Scientist: The target is a phage tail assembly protein from Betaproteobacteria, or possibly one domain of it: MKITLKFPFTTAAGVRIDSLDLPRPKRADLKAAQKFSSDPVDQEDFLFSRLTGLVVEDLDQLDVADSKVLSDAFQSMASGGEITQAAGRDPAAGTTATAV

The starting binder is a nanobody, numbered sequentially rather than by an antibody scheme: QVQLVESGGGLVQAGGSLRLSCAASGFTSDDIYIHWYRQAPGKEREWVAAITLYYGITHYADSVKGRFTISRDNAKNTVYLQMNSLKPEDTAVYYCNVAPIGYRPGENTYWGQGTQVTVSS

Structure prediction before any mutation:
Amino acid sequence: MKITLKFPFTTAAGVRIDSLDLPRPKRADLKAAQKFSSDPVDQEDFLFSRLTGLVVEDLDQLDVADSKVLSDAFQSMASGGEITQAAGRDPAAGTTATAV
Amino acid sequence: QVQLVESGGGLVQAGGSLRLSCAASGFTSDDIYIHWYRQAPGKEREWVAAITLYYGITHYADSVKGRFTISRDNAKNTVYLQMNSLKPEDTAVYYCNVAPIGYRPGENTYWGQGTQVTVSS
């Protein structure tokens, strides 16, 4: 999933970041984060560092609005477990994912 | 114990290509981030490119985008820097650096000894 930042930033190395392209998260990512630390803040830092390829120092430079967009994008990809019932869908169109 | 070995440097004419290698060993997981840095004589060390081993996520300095490609060999814990369309200003000692995912830079990072790249006009 590609995220265009509302507030691009410059990394500690001097690289301009204006978008992030996240792979779809897997169970293995969650397990790796849990193995890394029992602290939820550390787990989130590990997880997004692993999914974005940015070190934690650079993730700290995200505007809070963009940090929320990143978290919402993760939750959107994870909500593939949301049950979509046939009553709420056009049968001819097949399966439609609903963003939250 | 962690070891990094760079190779593939040399002398090349402007417009040419080189492929650098960084072989990393001694890691207990593939949750690592490998960087390439370079340092020209009399200049500050400059970050060039990075890749994560698990997902292969890449980032590039603007000065090398479109010319350099970082990649990994998933069997060997080896990272490559393919350098195309080389320019004299790419002349430097190139260093690889390894850091674990989830930690801040500085602690638990390791550097190779460097490999010289010289681009003649």

Where do they meet?

Colleague: The site includes a largely helical stretch of the target from F46 to D60, with a loop at G53, L54 and V55. Target A13, V15, P23, D29 and F36 also take part. Every structure and outcome here is computed, and none has been tested experimentally.

Scientist: The first round is Y55R, in the binder's CDR2. The tyrosine lies against target P23, D29, R50 and L51, and hydrogen-bonds to D29. How does arginine do?

Colleague: It ranks lower than the starting design, which remains the parent, meaning the best so far. The variant has no reliable modeled pose, so its contacts are unknown. Arginine could pair with D29, but it may be a poor substitute for a ring beside proline and leucine.

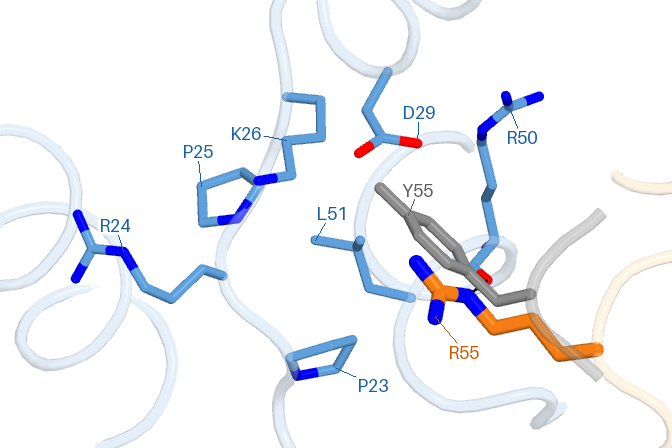
Binder swap Y55R near target P23, D29, R50 and L51, with the old side chain gray, the new one orange and target residues blue. Throughout, dashed lines are the polar contacts of just the one model drawn; the text goes by what most predictions agree on, which may be fewer bonds.

Scientist: What about I101T in CDR3, where isoleucine rests on target F46, S49 and R50?

Colleague: That is predicted to diminish binding sharply, and no convincing pose emerges. Threonine is branched like isoleucine but smaller and polar, so it probably covers F46 less well.

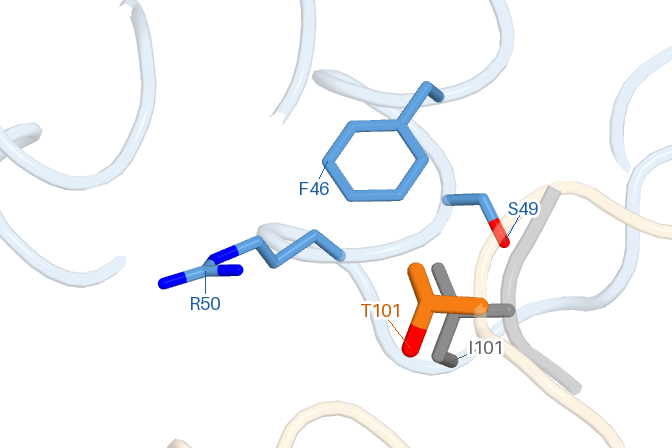
Binder swap I101T beside target F46, S49 and R50.

Scientist: Next is H59V in CDR2. The histidine hydrogen-bonds to the backbone of target T52 and contacts target G53 and L54.

Colleague: The variant ranks far lower, again with its placement uncertain. Valine's side chain cannot form a hydrogen bond and has less reach, and either could matter against an exposed backbone.

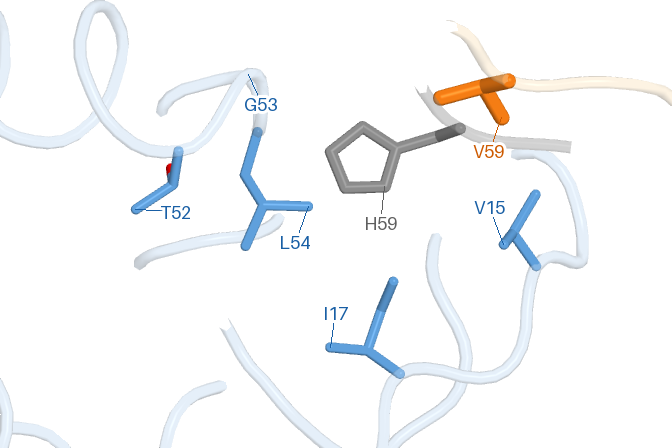
Binder swap H59V near target T52, G53 and L54.

Scientist: And Y33H+A99L? Y33, in CDR1, sits on target G53 and V55, while A99, in CDR3, has no consistent contact.

Colleague: The pair is computed to be favorable and becomes the parent. H33 keeps the tyrosine's contacts and adds a hydrogen bond to target S49, while L99 just grazes target V55. The smaller ring may position a polar atom better, and leucine may fill spare room, but neither swap can be credited alone.

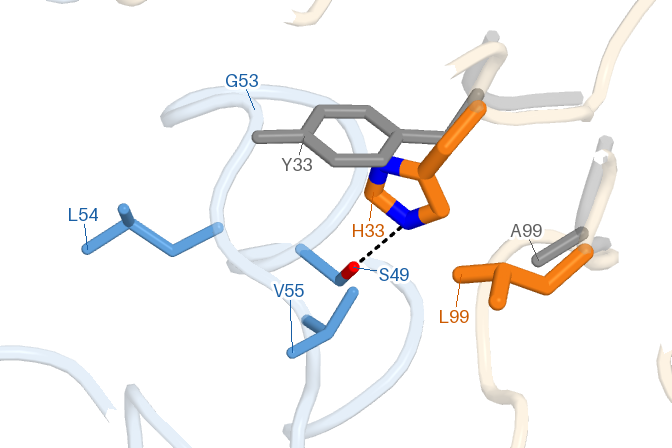
Binder swaps Y33H+A99L near target S49, G53, L54 and V55.

Scientist: Now Y54T in CDR2. This tyrosine both leans on target R50 and hydrogen-bonds to it.

Colleague: It is expected to be a weaker binder than the parent. Threonine still touches R50 but loses the hydrogen bond, and a new bond from binder H33 to the backbone of target G53 does not compensate. A long aromatic side chain seems to suit that arginine better.

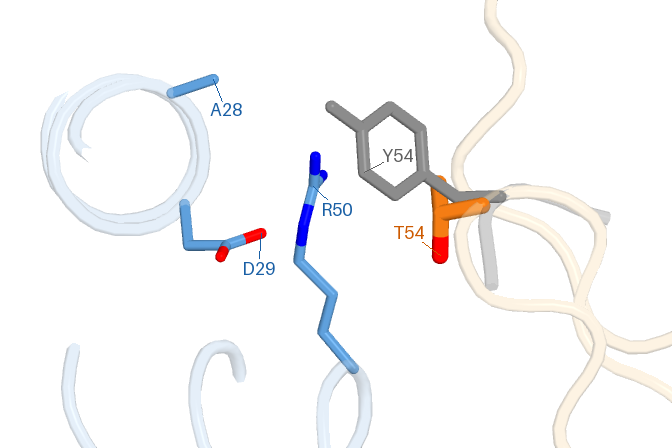
Binder swap Y54T near target A28, D29 and R50.

Scientist: L99A+I101P restores the alanine and puts proline in CDR3. In the parent, L99 brushes target V55, and I101 covers target F46, S49 and R50.

Colleague: This ranks lower. P101 touches the same residues and A99 has no lasting contact, but the surroundings shift. Binder D31 loses target F46 and its salt bridge to R50, and H33 loses its bond to S49. Meanwhile binder D30 pairs with R50, the G102 backbone bonds to S49, and Y103 meets target F36. Proline may be reshaping the loop, though losing the leucine could also contribute.

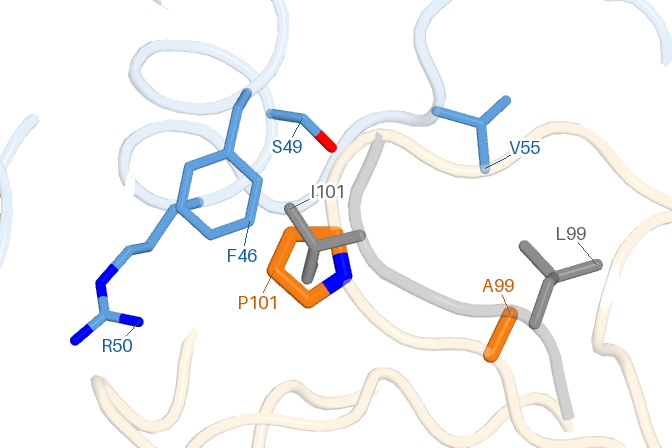
Binder swaps L99A+I101P near target F46, S49, R50 and V55.

Scientist: How about G102K? That CDR3 glycine only skims target F36, F46, S49 and V56.

Colleague: It is computed to be strongly unfavorable. Lysine does lie against F36 and V56 and form salt bridges with target D42 and D45. Binder H33 also gains target L54, and I101 makes a backbone hydrogen bond with V56. But H33 loses its bond to S49, I101 leaves R50, and binder R104 loses the salt bridge to D42 that it has in the parent. Making room for a side chain here probably displaces the loop.

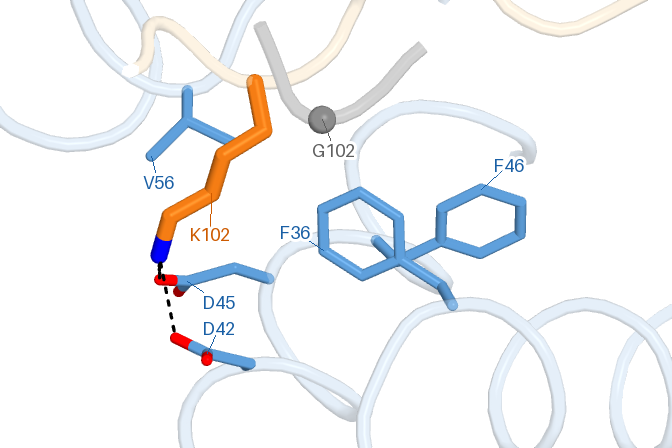
Binder swap G102K among target F36, D42, D45, F46 and V56.

Scientist: Y55R comes up again, now on the parent carrying H33 and L99. The tyrosine still bonds to target D29 and touches P23, R50 and L51.

Colleague: This time it ranks far lower, and there is a pose to inspect. Arginine forms a salt bridge with D29 and stays on P23, but gives up R50 and L51. Next door, binder Y54 loses its hydrogen bond to R50. Matching the charge apparently cannot replace the ring's packing.

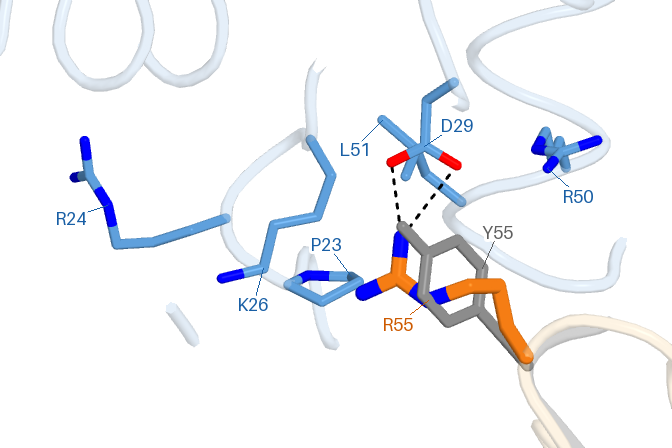
Binder swap Y55R near target P23, R24, D29, R50 and L51.

Scientist: And Y55P, replacing that same ring and its bond to target D29?

Colleague: A much weaker binder is expected, with no dependable pose. Proline has neither the reach nor the hydroxyl, and it may also strain the backbone of CDR2.

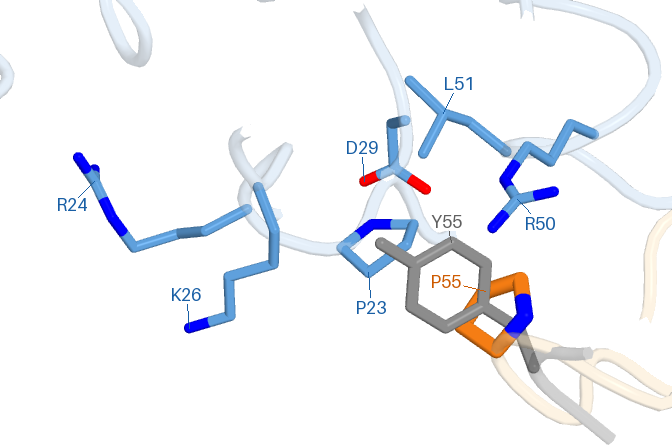
Binder swap Y55P near target P23, D29, R50 and L51.

Scientist: Further along CDR2 is I57T. The isoleucine nestles against target L51, T52 and G53.

Colleague: The swap is predicted to diminish binding greatly. Threonine keeps target T52 and G53 but no longer reaches L51, and binder Y54 loses its bond to R50. Nonpolar contact with L51 may help hold this loop in place.

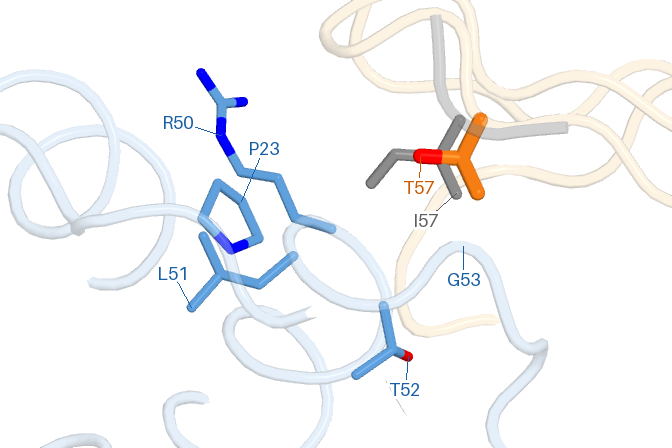
Binder swap I57T beside target L51, T52 and G53.

Scientist: What happens with Y55L+Y103L? Binder Y55 has its contacts with target P23, D29, R50 and L51, while Y103, in CDR3, only lightly touches target V56.

Colleague: Together they rank far below the parent. L55 retains only L51. L103 picks up target F36 and L99 settles onto target V55, while R104 loses its salt bridge to D42. The losses at binder position 55 are a plausible cause, given the other swaps there, but this round cannot separate the two leucines.

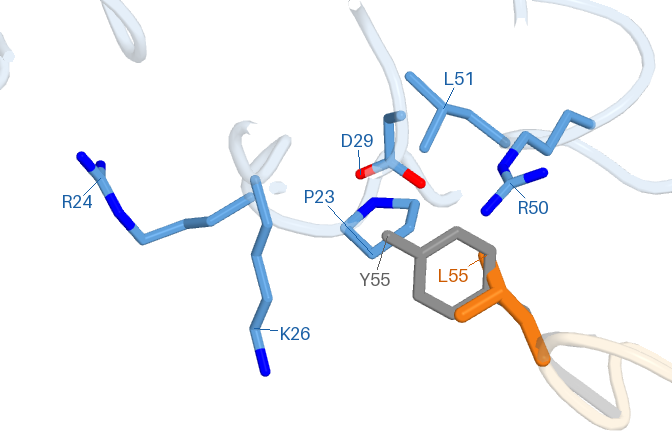
Binder swap Y55L near target P23, D29, R50 and L51.

Scientist: Then H59V+I101D. The histidine bonds to the backbone of target T52 beside G53 and L54, and the isoleucine lies on target F46, S49 and R50.

Colleague: The combination is computed to be highly unfavorable and yields no trustworthy pose. H59V alone already ranks far lower on the starting design, so the aspartate's share is unclear. Burying a charge against F46 would probably be costly, even with R50 nearby.

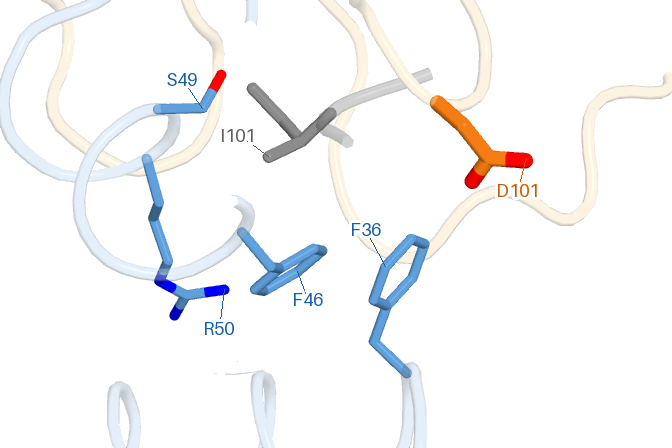
Binder swap I101D, laid onto the parent's pose, near target F36, F46, S49 and R50.

Scientist: Y54T+H59T puts threonines where binder Y54 bonds to target R50 and H59 bonds to the backbone of target T52. What is the result?

Colleague: It is expected to be a far weaker binder. Binder T54 touches R50 without the hydrogen bond, T59 makes no stable contact, and I57 slips off target L51. The drop exceeds that of Y54T alone, which suggests that H59T adds to it. Threonine can hydrogen-bond, but like valine it is probably too short here.

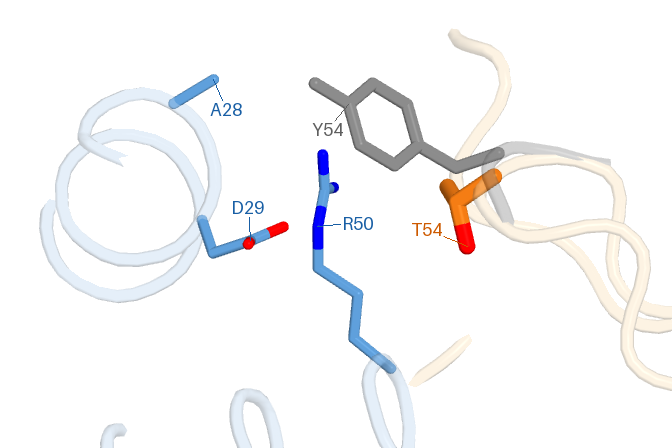
Binder swap Y54T beside target A28, D29 and R50.

Scientist: What about G102I, at the glycine that lies just within reach of target F36, F46, S49 and V56?

Colleague: It ranks much lower, and its pose is unresolved. A nonpolar side chain might seem a match for those phenylalanines. With both lysine and isoleucine faring badly, though, the likelier need is glycine's small size or backbone freedom.

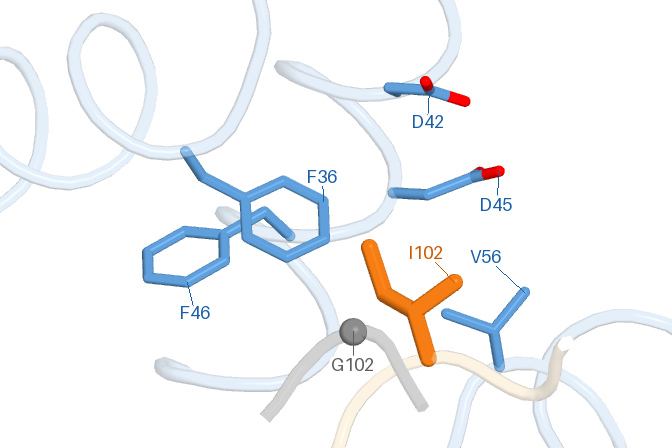
Binder swap G102I near target F36, F46 and V56.

Scientist: Y54E offers an acid in place of the tyrosine that lies along target R50 and hydrogen-bonds to it.

Colleague: The prediction is that binding diminishes steeply. Glutamate does contact R50 and form a salt bridge with it, but it also comes close to the negatively charged target D29. That repulsion may add to the cost of losing the ring, which Y54T also removes.

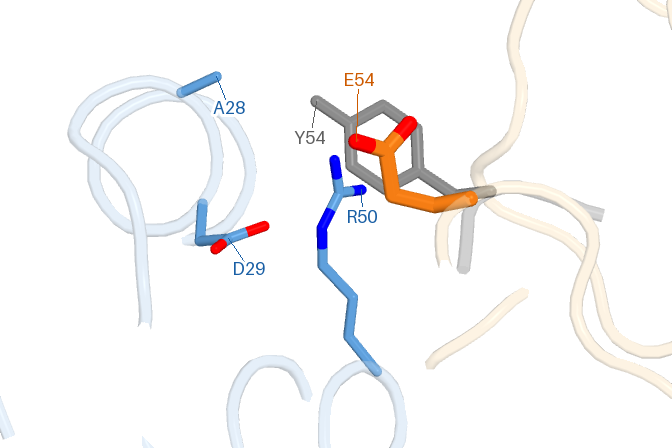
Binder swap Y54E near target A28, D29 and R50.

Scientist: And T109S? That CDR3 threonine has no regular contact with the target.

Colleague: It is predicted to boost binding and becomes the parent. Serine makes no regular contact either. Elsewhere, binder L99 rests on target V55, Y103 on F36 and R104 on V56, while R104 loses its salt bridge to D42. Removing a methyl group may let CDR3 settle differently, but no direct contact explains the gain.

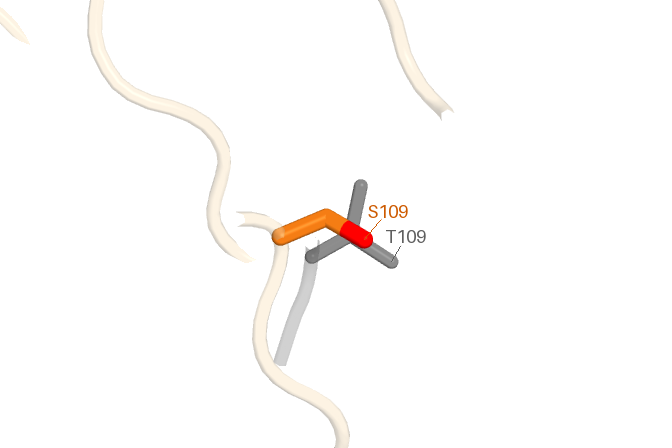
Binder swap T109S, with no target residue close enough to be drawn.

Scientist: Which design comes out best overall?

Colleague: The one carrying Y33H+A99L+T109S. It ranks far higher than the start, with moderate confidence in its predicted interface: QVQLVESGGGLVQAGGSLRLSCAASGFTSDDIHIHWYRQAPGKEREWVAAITLYYGITHYADSVKGRFTISRDNAKNTVYLQMNSLKPEDTAVYYCNVLPIGYRPGENSYWGQGTQVTVSS

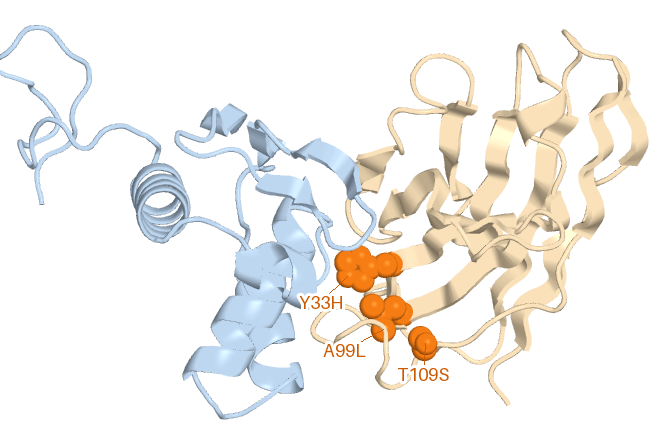
The final complex, with the target pale blue, the binder pale orange and the side chains that differ from the start as orange spheres.

Scientist: So what does this target want from a binder?

Colleague: In CDR2, the predictions favor tyrosine at 54 against target R50, and tyrosine at 55 to span target P23 and L51 while bonding to D29. They favor nonpolar isoleucine at 57 against target L51, and histidine at 59 to reach the backbone of target T52.

In CDR3, they favor isoleucine at 101 over target F46, glycine at 102 and serine at 109. Histidine at 33, bonding to target S49, and leucine at 99, on target V55, are favored as a pair. The modeled interface also includes binder W47 on target A13 and V15, and salt bridges from binder D31 to target R50 and binder R104 to target D60, though no swap probes them.

The predictions argue against shortening the contacting CDR2 side chains, putting polar residues at 57 or 101, and adding bulk at 102. They also discourage trading a well-fitted residue for a charge, since the variants with new salt bridges at 54, 55 and 102 all rank far lower.